Interviewer: The target is the quinol monooxygenase YgiN: MYVVTVVFEPHVGQLEAFLPLMLENARRSLEDEPGCHRFDVCLSADRRSVFLYEIYEDETAFAAHVETAHFKSFDDAIVDLVRQKTVKTYALLEADVRPS

The starting nanobody, numbered sequentially along its chain, is: QWQLVESGGGLVQAGGSLRLSCTASGFLDDIFYLGWYRQTAGNEREWVAFILRSGSGNYADSVKGRFTISRDNAKNTVYLQMNSLKPEDTAVYYCAALELDGGLRRHWGQGTPVTVSS

The two are predicted to dock like this:
């Protein structure tokens, strides 16, 4: 499995405009992309950073994600809302899941 | 600083073949994928194919079995072999690169026109 992490730093005063767009993109990714297995959206305690933890089937599934309409719409909508976006990628070597 | 240079476009009869190439240079960080898009007048750019660093190629349904994407890592060049061309393949073809360390920023070439006549 392929892990993607993203850190957004919204401009001062733009968090409230950013969050609904981010949460909608996360929802669409989980609902509409068979290759998207996890999409967590996390907010830092000081509310200045938004952290994403995403799991895809493989690199191809992530490449497909960035070509979806919901991703492109989100990416265009947030251009002026964030001052920084940092993306890192990893191979998932082991998942720590509790028994259901 | 970075460049994407396409070549190989032109006029061809239906059923014919063309090979497009795109050479990437001047990128400081890893390119996540190289790919091809196409655009007809009055429409949005349509994804055609991409190739990952692993060499895995992926295709839009409209071109599967007719187009093949390949990569020469030594030359930083991606190729699109287009076979069994149809008039509906007529478009301006754009090379695209997605750079990881630029926040997945998409970079575009200048485009190369392809015309398929009946």
């Amino acid at each position: 499995m392929y892990v993607v992490t993203v850190v957004f730093e919204p401009h001062v005063g733009q968090l409230e405009a950013f969050l609904p767009l981010m949460l909608e993109n996360a929802r669409r990714s989980l609902e509409d992309e068979p290759g998207c297995h996890r999409f967590d959206v996390c907010l830092s305690a000081d509310r200045r950073s938004v952290f994403l933890y995403e799991i895809y089937e493989d690199e191809t599934a992530f490449a497909a994600h960035v070509e979806t309409a919901h991703f492109k719409s989100f990416d265009d909508a947030i251009v002026d809302l964030v001052r920084q976006k940092t993306v890192k990628t990893y191979a998932l070597l082991e998942a720590d899941v509790r028994p259901s | 600083q970075w460049q994407l240079v396409e070549s190989g476009g032109g006029l061809v009869q239906a059923g014919g073949s063309l090979r497009l190439s795109c050479t990437a240079s001047g990128f400081l960080d890893d390119i996540f994928y190289l790919g091809w898009y196409r655009q007809t007048a009055g429409n949005e750019r349509e994804w055609v194919a991409f190739i990952l660093r692993s060499g895995s190629g992926n295709y839009a349904d409209s071109v599967k079995g007719r187009f093949t994407i390949s990569r020469d890592n030594a030359k930083n060049t991606v190729y699109l072999q287009m076979n069994s061309l149809k008039p509906e393949d007529t478009a301006v073809y754009y090379c695209a690169a997605l750079e990881l360390d630029g926040g997945l920023r998409r970079h575009w070439g200048q485009g190369t026109p392809v015309t398929v006549s009946s």

All structures and binding effects here are computed rather than measured, and may be mistaken.

What does F32H+Y33A+G103S do?

Designer: Predicted affinity is lower. In the starting binder's CDR1, Phe32 rests on target Glu59, Phe62 and Ala63, while Tyr33 touches target Ala63 and hydrogen-bonds to Glu67. In CDR3, the Gly103 backbone bonds to target Lys85. The mutant has no reliable pose, and no single substitution can be blamed.

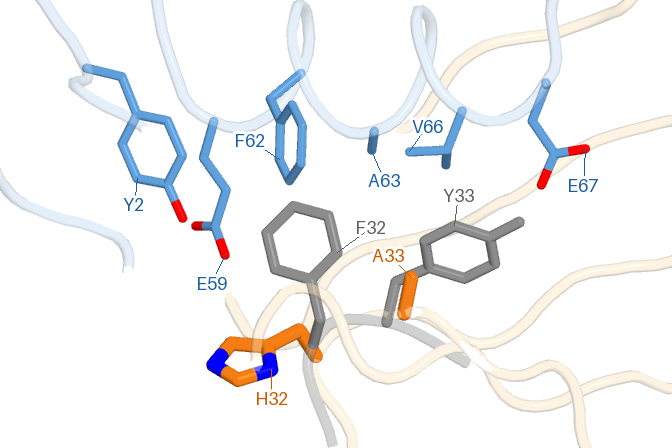
F32H and Y33A beside target Glu59, Phe62, Ala63 and Glu67, with old side chains gray, new ones orange and target residues blue. Only one of the repeated predictions is pictured each time, with dashes for its possible hydrogen bonds; some don't hold up in repeat predictions, and the text doesn't count them.

Interviewer: And F32M+F50Y+L52N?

Designer: It is expected to be a much weaker binder. Besides Phe32, it replaces two CDR2 residues: Phe50, which lies on target Ala63, and Leu52, which covers target Glu59 and Thr60. Losing a ring and adding polarity may spoil this packing, but the mutant's placement is uncertain.

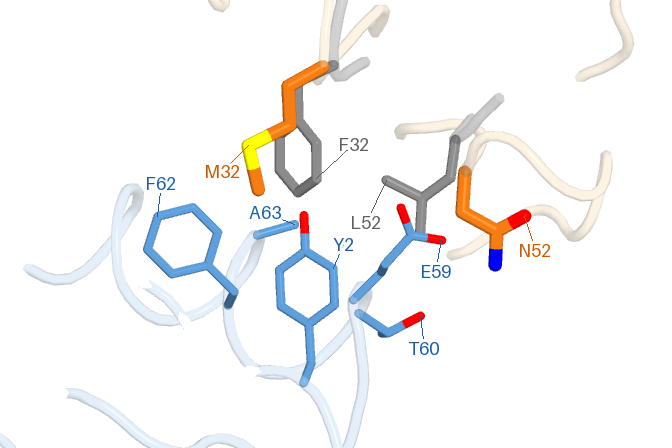
F32M and L52N, laid onto the earlier pose, near target Glu59, Thr60, Phe62 and Ala63.

Interviewer: What about L100F in CDR3?

Designer: That is predicted to destabilize the complex. Binder Leu100 leans on Thr89 in a target strand. A rigid ring may fit less well there, though no dependable pose shows why.

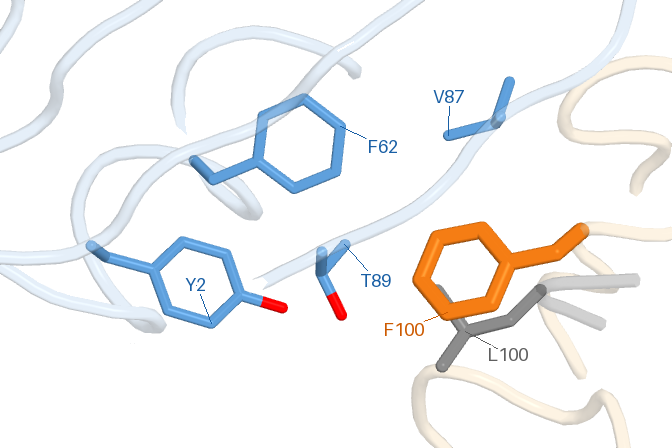
L100F with target Tyr2, Phe62, Val87 and Thr89.

Interviewer: And its neighbour, D101S?

Designer: Predicted affinity is about the same, so the starting design remains the incumbent. Neither aspartate nor serine steadily touches the target. Binder Leu104 gains contact with target Phe71, to no evident benefit.

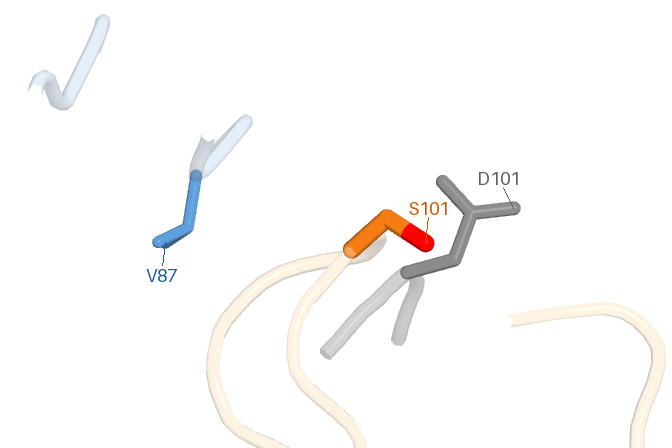
D101S near target Val87.

Interviewer: How does L52T fare?

Designer: It is expected to bind about as well, and is not kept. The smaller threonine holds on to target Glu59 but leaves Thr60. Other contacts may compensate: binder Ser54 hydrogen-bonds to target Glu59, and binder Phe50 reaches target Ala64.

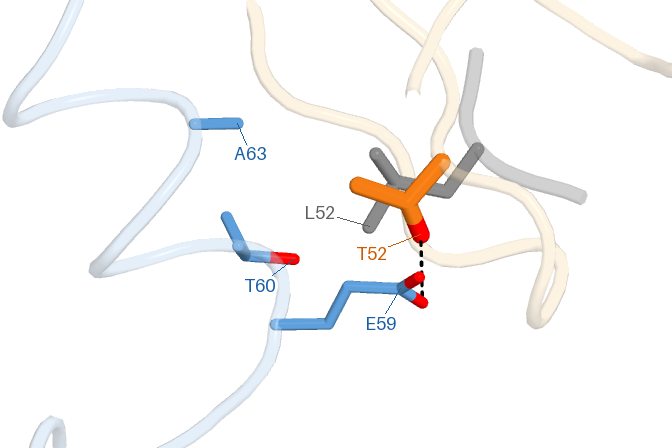
L52T beside target Glu59, Thr60 and Ala63.

Interviewer: What happens with N58R in CDR2?

Designer: Predicted affinity is higher, and this mutant becomes the incumbent. Asparagine only grazes target Thr60, whereas the longer arginine lies against it. Binder Phe50 also gains contact with target Thr60, Ala64 and Glu67, suggesting a snugger fit along the helix.

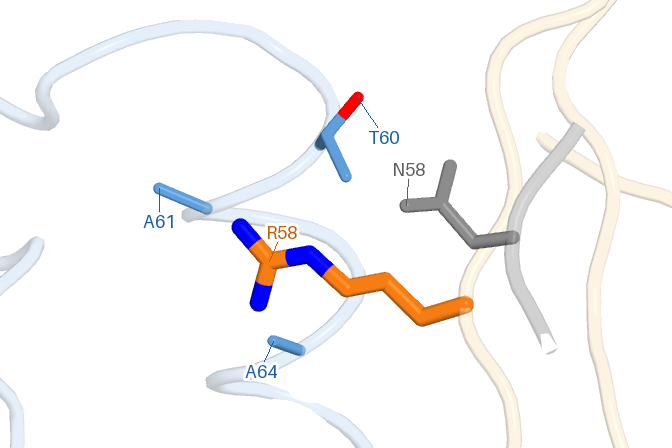
N58R with target Thr60, Ala61 and Ala64.

Interviewer: What does L100F do in this background?

Designer: It is expected to give a weaker binder. The ring reaches target Phe62 and Val87 as well as Thr89, but binder Leu104 loses target Phe71. Added bulk may disturb the rest of the loop.

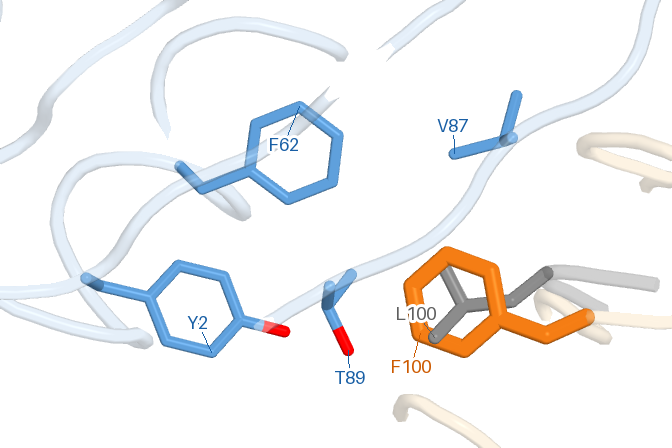
L100F among target Tyr2, Phe62, Val87 and Thr89.

Interviewer: And G103Q, in the same loop?

Designer: It is predicted to stabilize the complex, and joins N58R in the incumbent. The backbone bond to target Lys85 fades to a glancing contact, but binder Gly102 forms a backbone-to-backbone hydrogen bond with target Val87, and framework Tyr37 bonds to target Lys72. Replacing flexible glycine may help by reshaping the loop, since glutamine itself contributes little contact.

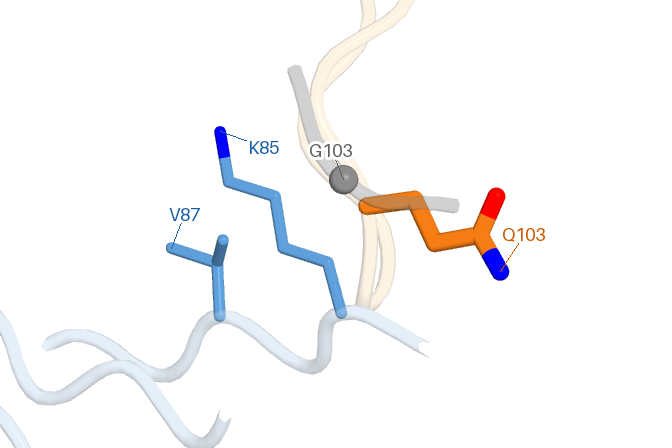
G103Q near target Lys85 and Val87.

Interviewer: What about L52G?

Designer: Predicted affinity is lower. Without a side chain, this position scarcely reaches target Glu59 and Thr60, and binder Phe32 loses its hold on target Glu59, Phe62 and Ala63. Binder Arg58 gains salt bridges to target Glu57 and Asp58, and the binder's Arg53 backbone bonds to target Glu59, but these apparently cannot repay the lost packing.

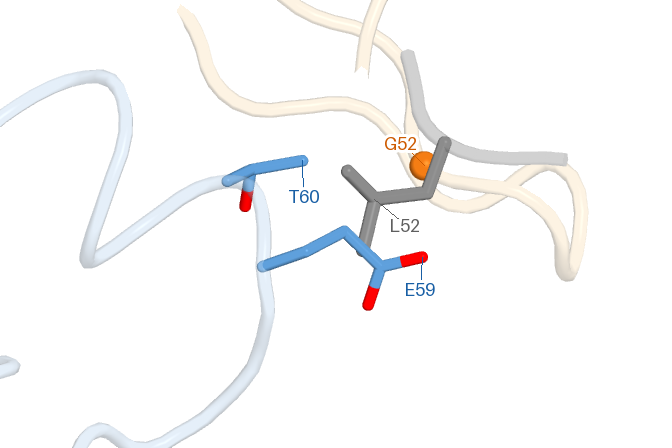
L52G, with the old binder laid onto the new pose, beside target Glu59 and Thr60.

Interviewer: And S56R, also in CDR2?

Designer: This mutant is expected to be a weaker binder. Serine just brushes target Thr60, while arginine makes a salt bridge to target Asp58. That looks favorable, so the contacts do not explain the result.

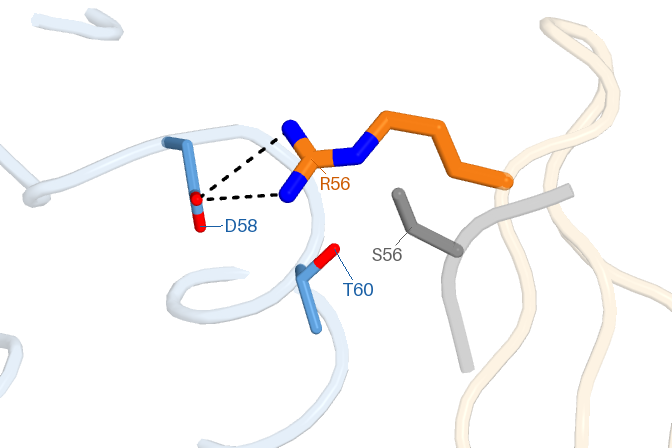
S56R with target Asp58 and Thr60.

Interviewer: How does S56N+L98V+R106N compare?

Designer: It is predicted to destabilize the complex greatly. In the incumbent's CDR3, Leu98 touches target Val66 and Arg106 forms a salt bridge with target Glu67. Shortening one and neutralizing the other could sacrifice both contacts, but there is no trustworthy pose, and S56N may contribute too.

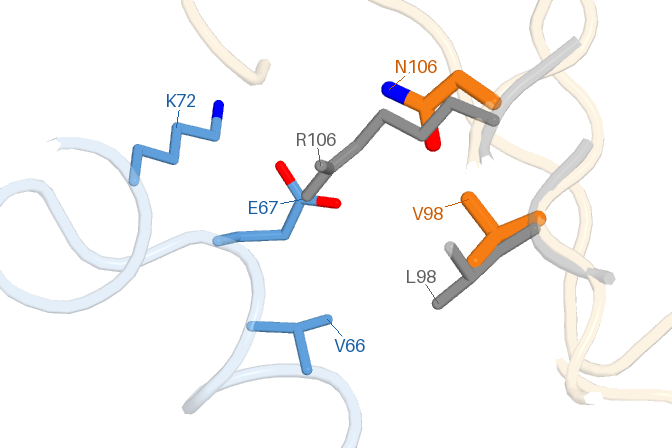
R106N and L98V near target Val66, Glu67 and Lys72.

Interviewer: What does D101S do to the present incumbent?

Designer: Predicted affinity is essentially unchanged, and the incumbent stays. The position still makes no lasting contact, although binder Phe32 picks up target Tyr2.

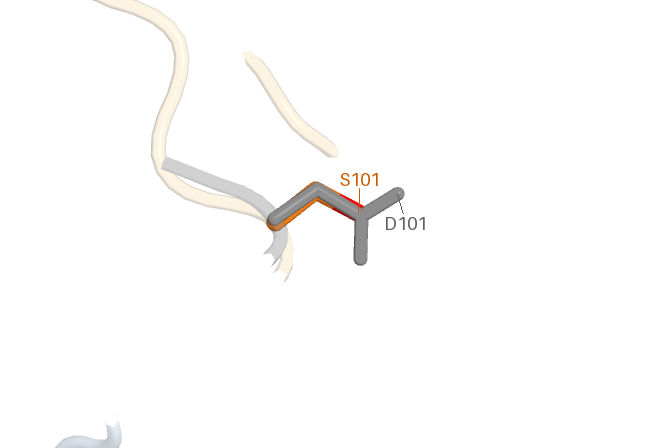
D101S, with no target residue close enough to draw.

Interviewer: And F32Y+Y33A+G57T?

Designer: Predicted affinity is lower. Binder Tyr32 keeps the phenylalanine's contacts, adds target Tyr2 and hydrogen-bonds to the target's Glu59 backbone. In CDR2, Thr57 skims target Thr60, where glycine has no steady contact. Binder Ala33, however, loses tyrosine's packing and hydrogen bond with target Glu67. That may outweigh the gains here, but the effects cannot be separated.

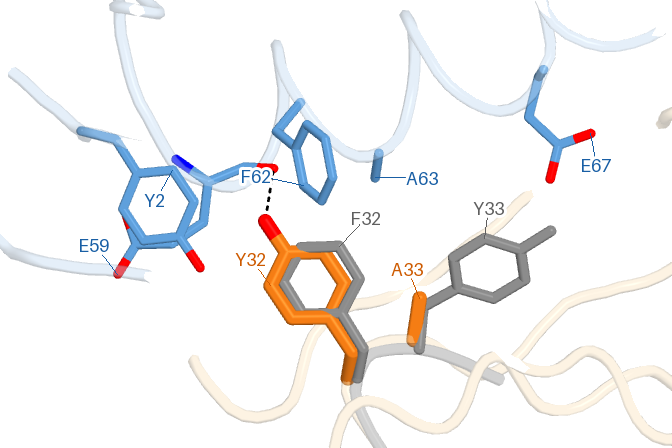
F32Y and Y33A with target Tyr2, Glu59, Phe62, Ala63 and Glu67.

Interviewer: What about Y33F alone?

Designer: It is expected to be a much weaker binder. Phenylalanine lacks only the hydroxyl that bonds to target Glu67. A ring left beside that carboxylate without a hydrogen bond may be costly, though the pose is too uncertain to confirm it.

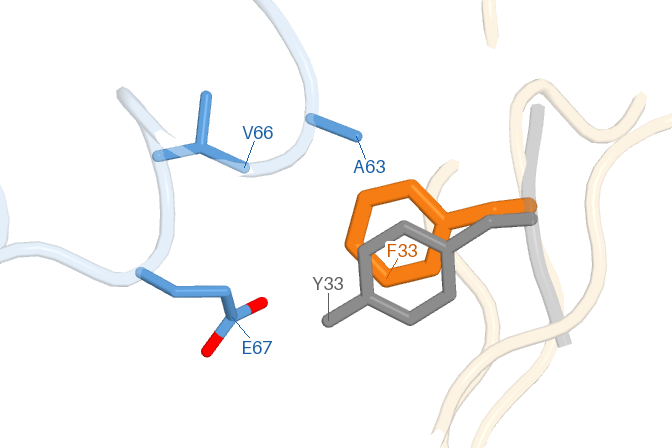
Y33F beside target Ala63, Val66 and Glu67.

Interviewer: And Y33A+L52G+D101S?

Designer: Predicted affinity is higher, and all three substitutions are kept. Binder Ala33 gives up target Glu67 and only brushes Ala63, binder Gly52 hardly meets target Thr60, and binder Ser101 has no steady partner. Meanwhile, framework Trp47 settles on target Ala64, and binder Arg58 forms salt bridges with target Glu57 and Asp58. Binder Tyr37, Leu98 and Gly102 lose their contacts with target Lys72, Val66 and Val87, respectively.

In the predictions, L52G alone hurts and D101S alone is neutral, so context matters. Shrinking binder positions 33 and 52 together may let the target helix reseat against the framework. The salt bridges are unlikely to be the whole reason, because L52G alone produces them too.

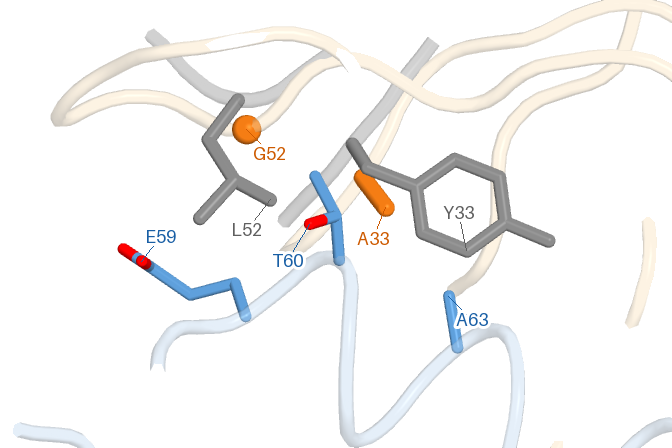
L52G and Y33A, with the old binder laid onto the new pose, near target Glu59, Thr60 and Ala63.

Interviewer: What does F50M do?

Designer: It is predicted to destabilize the complex severely. Binder Phe50 spans target Thr60, Ala63 and Glu67. Methionine retains the first two but loses Glu67, and binder Trp47 parts from target Ala64. A broad, flat ring probably supports this surface better than a flexible chain.

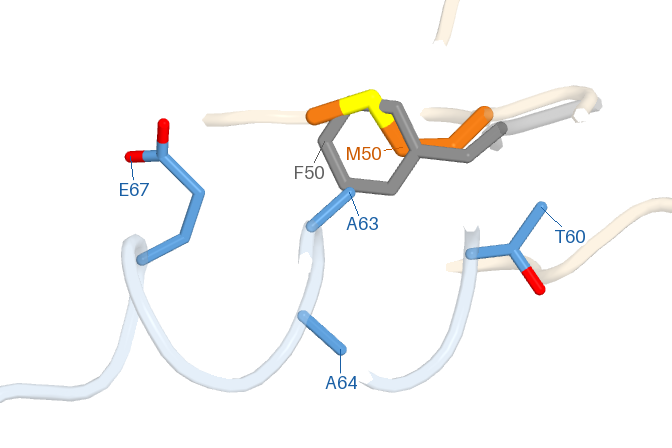
F50M with target Thr60, Ala63, Ala64 and Glu67.

Interviewer: Which design comes out best overall?

Designer: The one carrying Y33A+L52G+N58R+D101S+G103Q. Its interface is confidently modelled, and it is expected to be a much stronger binder than the start. Its sequence is: QWQLVESGGGLVQAGGSLRLSCTASGFLDDIFALGWYRQTAGNEREWVAFIGRSGSGRYADSVKGRFTISRDNAKNTVYLQMNSLKPEDTAVYYCAALELSGQLRRHWGQGTPVTVSS

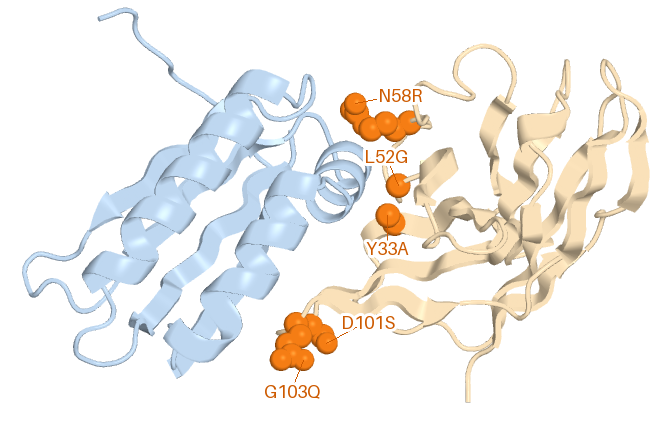
The whole final complex, with the target pale blue, the binder pale orange and side chains that differ from the start as orange spheres.

Interviewer: So what does this target want from a binder?

Designer: The predictions favor aromatic packing along the target helix from Glu59 to Glu67, supplied by binder Phe32, Trp47 and Phe50, with the clearest evidence for the ring at 50. Leucines in CDR3 extend the patch: Leu98 on target Ala63, Leu100 on target Phe62 and Val87, and Leu104 on target Val66.

They also favor partners for the acidic residues at either end. Binder Arg58 pairs with target Glu57 and Asp58, while target Glu67 takes a hydrogen bond from binder Tyr37 and a salt bridge from binder Arg106. On the binder, glutamine is preferred to glycine at 103, and small residues at 33 and 52 are favored in combination, alongside Ser101.

The predictions argue against phenylalanine at binder positions 33 or 100, methionine at 50, arginine at 56, and glycine at 52 on its own. An added contact is no guarantee of higher predicted affinity, especially when it comes at the expense of packing elsewhere.